Substitutions in a minibinder against a Streptomyces DUF1330 protein

The starting design is a 71-residue minibinder that lays two helices against a DUF1330 domain-containing protein from Streptomyces.

Target sequence: MFYALNMFDVVDLEKYLAYFRRLPEVAPRYGGRMAAFGRFRDNVAGDLAPRQVLFLVEWDSEEAFNRFRDDPELADLHPLRESGTASYVWQTFDGSDMSDPTDVSLEDVLAVLKP

Starting design: MTPRLRAKSARVVVYEFAYSQLYWTGKYEVENNPELSEERREEIRKEMAINYKLYKKYEKEADELVEEIKQ

A model of the two together, with the target as the first chain:
Amino acid sequence: MFYALNMFDVVDLEKYLAYFRRLPEVAPRYGGRMAAFGRFRDNVAGDLAPRQVLFLVEWDSEEAFNRFRDDPELADLHPLRESGTASYVWQTFDGSDMSDPTDVSLEDVLAVLKP
Amino acid sequence: MTPRLRAKSARVVVYEFAYSQLYWTGKYEVENNPELSEERREEIRKEMAINYKLYKKYEKEADELVEEIKQ
Repeated sequence: MFYALNMFDVVDLEKYLAYFRRLPEVAPRYGGRMAAFGRFRDNVAGDLAPRQVLFLVEWDSEEAFNRFRDDPELADLHPLRESGTASYVWQTFDGSDMSDPTDVSLEDVLAVLKP
Repeated sequence: MTPRLRAKSARVVVYEFAYSQLYWTGKYEVENNPELSEERREEIRKEMAINYKLYKKYEKEADELVEEIKQ
């Protein structure tokens, strides 16, 4: 699985709503689903200025995320997102399934089992 | 926009988005997954009905906030 982190401030609510109201209908078709969402609460540590909104999106694969991102039918969405938000963070991560033993190399297992 | 209006904007964005995505995800699943049992389909439709009401509630709150910001 593949994660896309979205953190941002809303600076033009009307434009951001025009962007995001199209997403919930289309994201499932591209294999996207919300993994987490939140509102800023507190900055516990670190120098990065906080963002107001957290959306963590889970995609079936990087290819699925890329199809969503690069689809010409959705191309008008990017300007709306950009004009409606500030300090936008859009970063991707490979997911780890800690319950799936195929994510653990044999070398790592053997290192733990040394005599 | 004041700190109060920014906090309100973040709130309506998060809640409208969450409930609309839950509604549309359920609709997509019911319409496109042939492996669902009839019992599971009915369960998803009940969840969709609740999520649709909440989606529309926060959609209305978001639209009202847009008008408040314009004043």

The binder's first helix runs across a largely hydrophobic target surface that includes Phe20, Pro24, Phe37 and Phe55. Its second helix covers target Leu13 and Leu17. Salt bridges join binder Glu16 and Asp63 to target Arg21, and binder Lys70 to target Glu14. All structures and outcomes here are computed predictions, and no binding was measured. Each variant is made from, and compared with, the best design so far, called the incumbent.

Variant 1. Glutamate in place of Phe17, with phenylalanine in place of Trp24, is predicted to boost binding greatly. In the first helix, Glu17 gives up the old ring's contacts with target Leu23, Pro24 and Met34, keeps Phe20 and Phe55, and gains a hydrogen bond to Tyr16. Binder Phe24 meets target Pro24 and Glu25, as tryptophan did. Satisfying the tyrosine hydroxyl may explain the gain, although neither substitution is tested alone. Both are carried forward in the new incumbent.

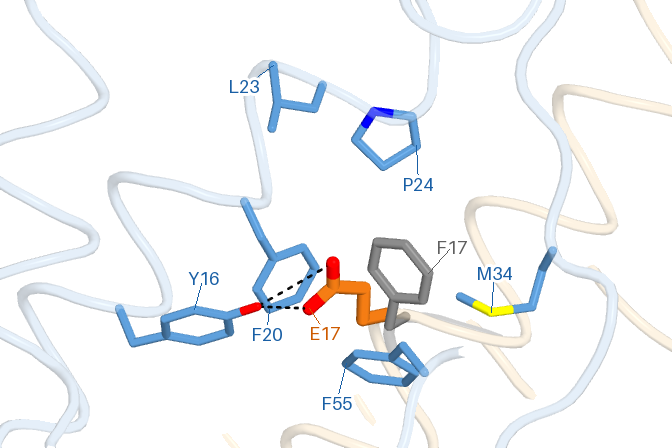
Glutamate in place of Phe17 near target Tyr16, Phe20 and Phe55, with the old side chain gray, the new one orange and target residues blue. These views use one predicted model apiece and draw its polar contacts as dashes; the text follows the consensus of the predictions, so the two can differ.

Variant 2. Glutamine in place of Ala18 is predicted to be harmful. Either side chain touches target Phe37, but binder Ala10, Val13 and Val14 now lose contact with target Gln52, Val10 and Gly38, respectively. The longer, polar side chain may keep the first helix from lying close. Alanine stays.

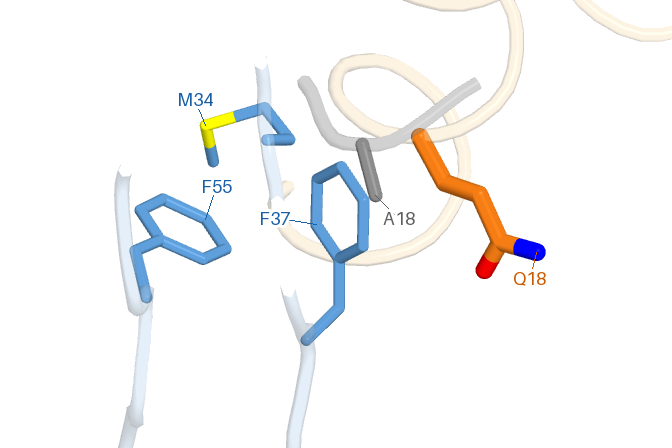
Glutamine in place of Ala18, with target Met34, Phe37 and Phe55.

Variant 3. For tyrosine in place of Arg6 and lysine in place of Tyr15, the predicted effect is strongly negative. Tyr6 rests against target Val11, which arginine only grazed, but Lys15 largely gives up the old ring's contact with target Phe37. Lost aromatic packing is a plausible cause, though either substitution could contribute. Neither is kept.

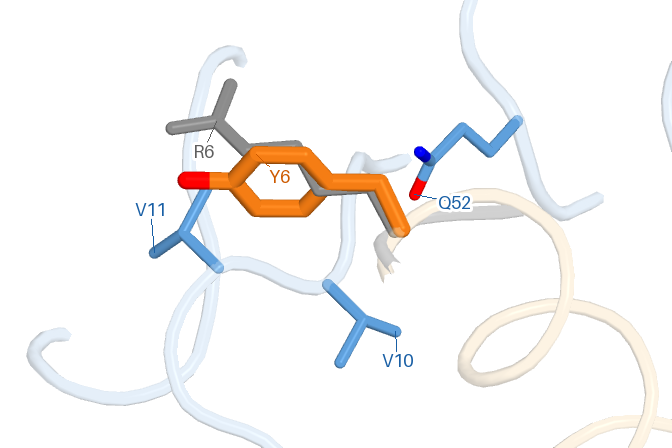
Tyrosine in place of Arg6, with target Val10, Val11 and Gln52.

Variant 4. Glutamine in place of Glu17 is predicted to be harmless, with no clear gain. The amide preserves the hydrogen bond to target Tyr16 and the contacts with Phe20 and Phe55. This suggests that shape and hydrogen bonding matter more here than charge. The incumbent retains glutamate.

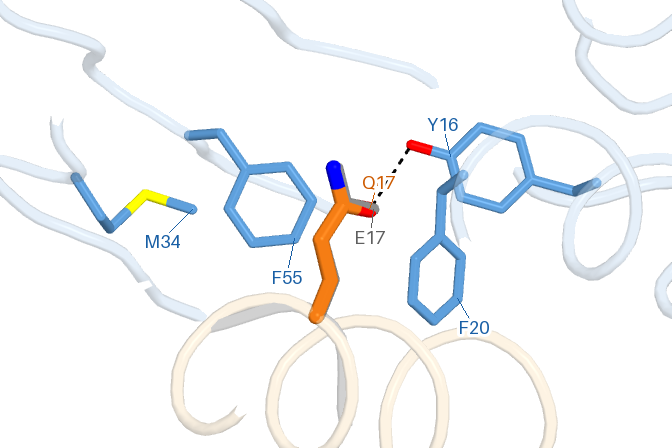
Glutamine in place of Glu17, with target Tyr16, Phe20, Met34 and Phe55.

Variant 5. Tyrosine in place of Gln21 is predicted to be helpful. Glutamine, on the first helix, touches target Pro24 and Met34, while the ring also reaches Leu23 and Ala27. Fuller coverage of this nonpolar patch probably accounts for the improvement. This variant becomes the incumbent.

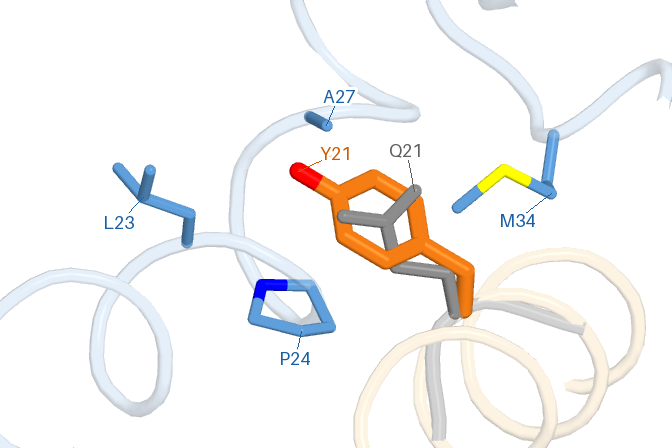
Tyrosine in place of Gln21, with target Leu23, Pro24, Ala27 and Met34.

Variant 6. With glutamate in place of Arg11 and arginine in place of Lys53, the predicted effect is neutral. Glu11 still lies against target Arg39 and removes a close pairing of positive charges, but forms no salt bridge. Binder position 53, on the second helix, has no persistent target contact with either residue. The incumbent stands.

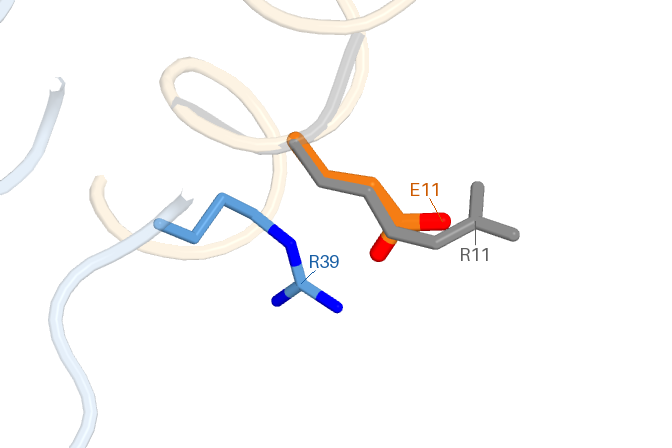
Glutamate in place of Arg11, beside target Arg39.

Variant 7. Arginine in place of Ser9, together with aspartate in place of Glu16, is predicted to diminish binding sharply. Arg9 gains a hydrogen bond to the backbone of target Val11 but leaves Leu13. Asp16 keeps the contact with target Phe20 and the salt bridge to Arg21, yet binder Val13 and Val14 both lose target Phe55. A bulkier residue at 9 or a shorter one at 16 may unseat the helix. Both are discarded.

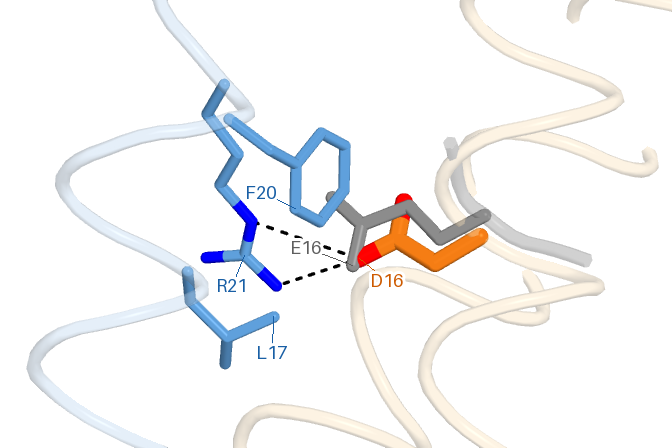
Aspartate in place of Glu16, with target Leu17, Phe20 and Arg21.

Variant 8. Lysine in place of Arg6 and tryptophan in place of Tyr21 leave predicted binding about the same. Lys6 lacks the backbone hydrogen bond that Arg6 makes with target Gln52 in this incumbent. Trp21 leaves target Leu23 but extends to Gly32, Arg33, Val57 and Trp59. The patch appears to accept a larger ring, although opposing effects could be cancelling. Arg6 and Tyr21 remain.

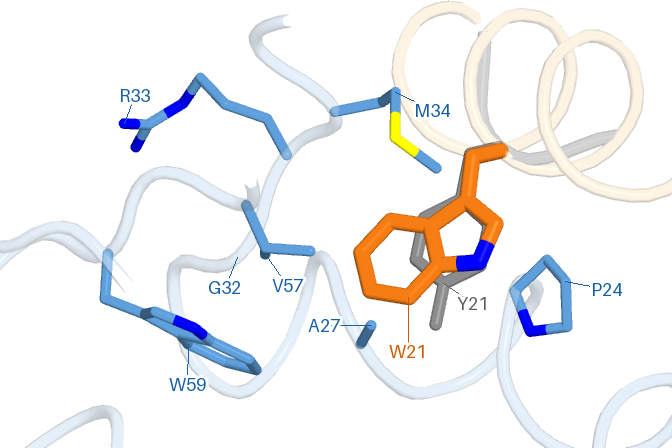
Tryptophan in place of Tyr21, with target residues including Pro24, Ala27, Met34 and Trp59.

Variant 9. Tyrosine in place of Arg6, paired with aspartate in place of Ala10, is predicted to be very harmful. Tyr6 touches target Val10 and Gln52 without the hydrogen bond, and Asp10 trades target Gln52 for a salt bridge with Arg39. The binder shifts, and its Met1, Ser9 and Val12 lose contacts with the target's Val10 to Leu13 stretch. The new charge pair apparently cannot offset this disruption, and the variant is dropped.

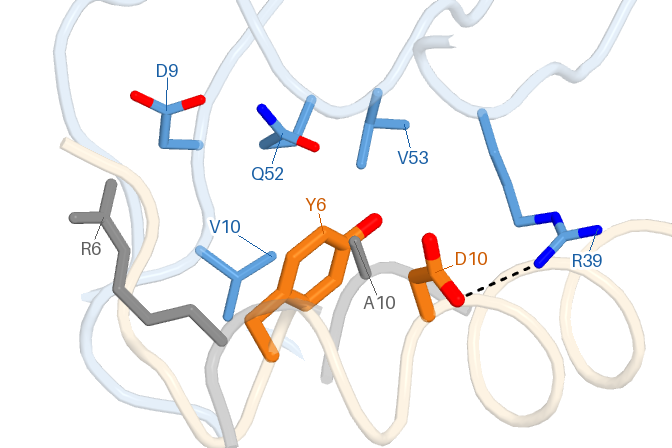
Tyrosine in place of Arg6 and aspartate in place of Ala10, with target Val10, Arg39 and Gln52.

Variant 10. The predicted effect of arginine in place of Ala62 is strongly negative. From the second helix, arginine adds target Leu13 to alanine's contact with Leu17, but binder Glu16 and Asp63 both lose their salt bridges to target Arg21. A long, positive side chain probably crowds or competes with that arginine. Alanine is retained.

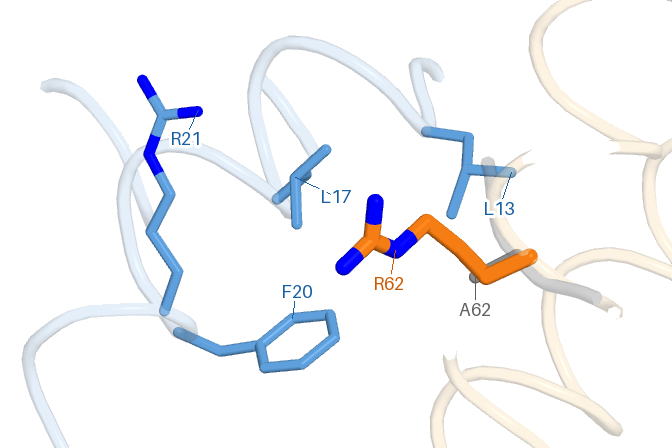
Arginine in place of Ala62, with target Leu13, Leu17, Phe20 and Arg21.

Variant 11. On its own, glutamate in place of Arg11 is predicted to be harmless but no better. As in variant 6, it touches target Arg39 without forming a salt bridge. The original like-charge pairing seems to cost little, and Arg11 stays.

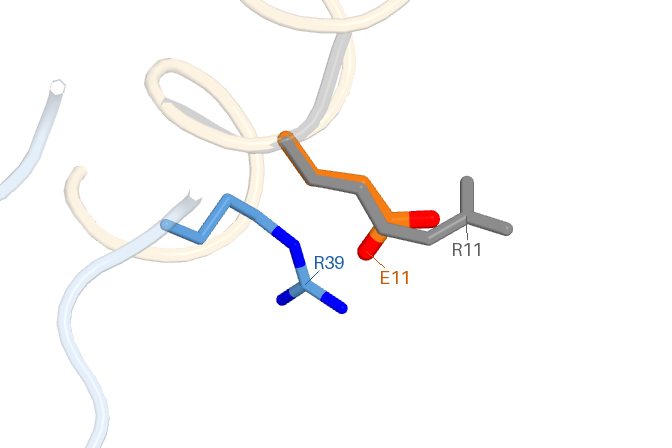
Glutamate in place of Arg11 as a single substitution, with target Arg39.

Variant 12. Lysine in place of Glu16, with phenylalanine in place of Leu65, is predicted to diminish binding severely. The model cannot place this binder reliably, so its contacts are unknown. Lysine would put a positive charge where glutamate paired with target Arg21, and phenylalanine would add bulk where leucine met target Leu13. Either might be responsible, and neither is adopted.

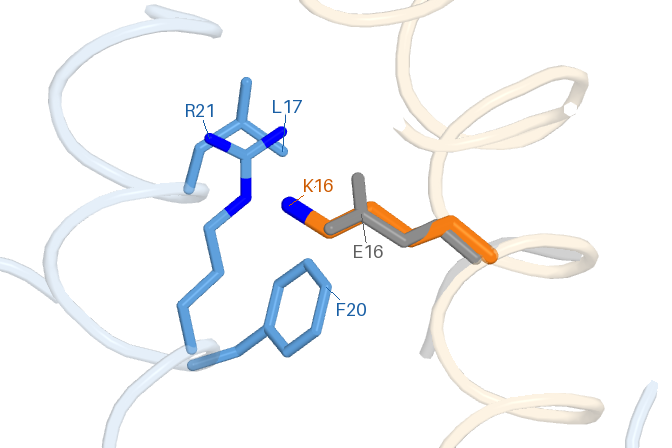
Lysine in place of Glu16, superimposed on the incumbent's pose, with target Leu17, Phe20 and Arg21.

Variant 13. Tyrosine in place of Val14 and arginine in place of Phe24 are together predicted to be very harmful. Tyr14 keeps target Phe37, Gly38 and Arg39 but loses Val53 and Phe55, while Arg24 keeps target Pro24 but loses Glu25. The hydrogen bond from binder Glu17 to target Tyr16 also disappears. The ring may be too large for valine's site, though its effect is not isolated. The incumbent is unchanged.

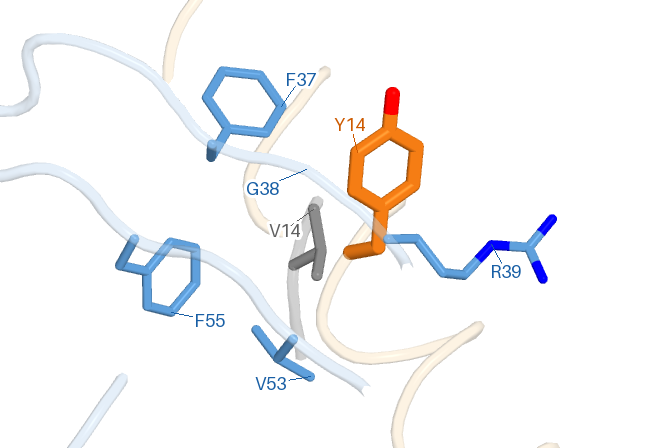
Tyrosine in place of Val14, with target Phe37, Gly38, Arg39, Val53 and Phe55.

Variant 14. For aspartate in place of Ala7 and arginine in place of Glu16, the predicted effect is strongly negative. Alanine only brushes target Gln52, whereas Asp7 forms a salt bridge with Arg39. Arg16, however, sets a positive charge beside target Arg21, its position's former salt-bridge partner, and binder Val13 and Val14 lose target Phe55. Repulsion plausibly contributes. Both substitutions are set aside.

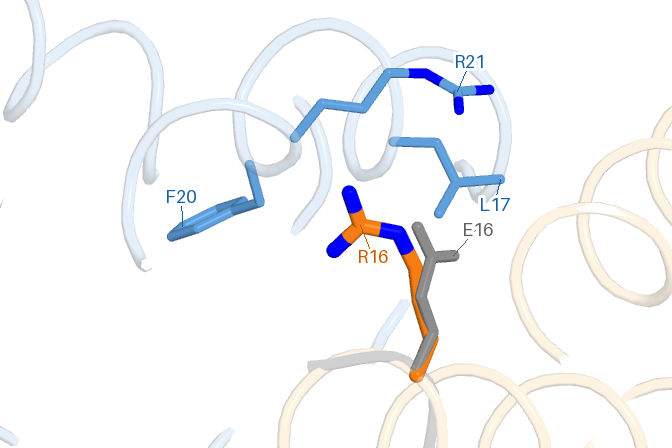
Arginine in place of Glu16, with target Leu17, Phe20 and Arg21.

Variant 15. Isoleucine in place of Glu16, combined with tyrosine in place of Lys70, is predicted to diminish binding greatly. Ile16 still touches target Phe20 but cannot pair with Arg21. Tyr70, near the end of the second helix, makes only glancing contact with target Asp12 and Glu14. Losing both salt bridges probably matters, although their shares are unknown. The charged residues stay.

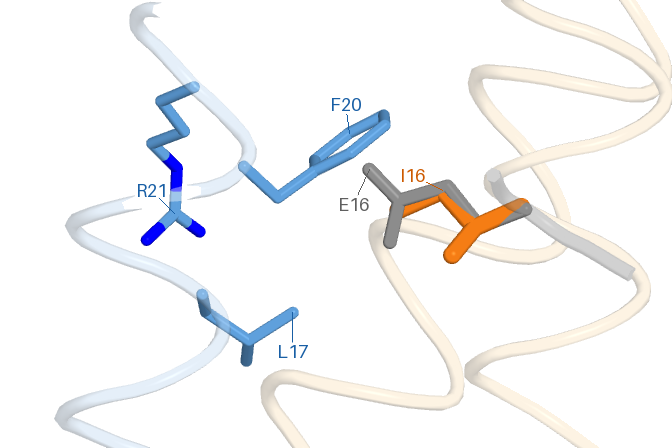
Isoleucine in place of Glu16, with target Leu17, Phe20 and Arg21.

Variant 16. Isoleucine in place of Val66 is predicted to be very harmful. It keeps valine's contacts with target Leu13 and Glu14 and adds Leu17, so the contacts do not explain the result. The second helix may simply lack room for an extra carbon here. Valine is kept.

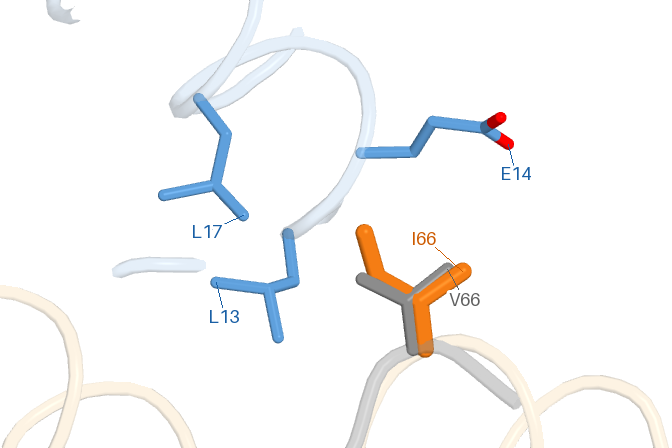
Isoleucine in place of Val66, with target Leu13, Glu14 and Leu17.

The best design overall is variant 5, which carries Glu17, Tyr21 and Phe24. Its interface is modelled with confidence, and it is predicted to bind far better than the starting design.

Final design: MTPRLRAKSARVVVYEEAYSYLYFTGKYEVENNPELSEERREEIRKEMAINYKLYKKYEKEADELVEEIKQ

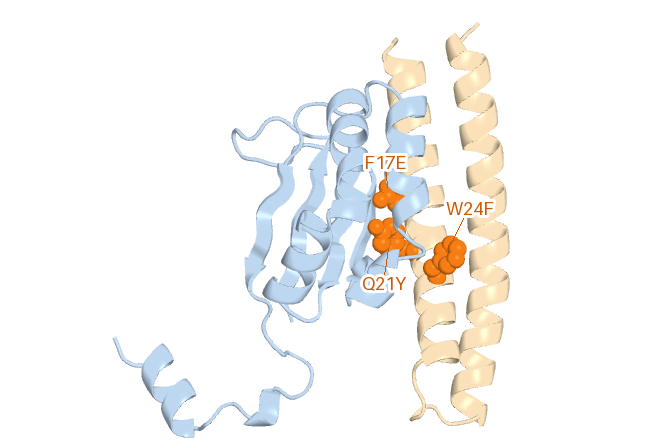
The final complex, with the target pale blue, the binder pale orange and side chains that differ from the start as orange spheres.

Against this target, the predictions favor a closely seated first helix, with binder Val13 and Val14 on target Phe55 and a small residue at 18 beside target Phe37. Binder position 17 suits glutamate or glutamine, either of which hydrogen-bonds to target Tyr16. Position 21 suits an aromatic ring over target Pro24, Ala27 and Met34. Rings at binder positions 15 and 24 appear worth retaining, though they were changed only alongside other residues.

The predictions also favor keeping the salt bridges from binder Glu16 and Asp63 to target Arg21, and possibly that from Lys70 to target Glu14. Every variant altering position 16 fares much worse, even with aspartate, but each carries a second substitution. On the second helix, compact Ala62 and Val66 are preferred against target Leu17 and Leu13. Extra bulk at 18, 62 or 66 and positive charge near target Arg21 are best avoided, while acidic residues near target Arg39 bring no predicted gain in any variant tried.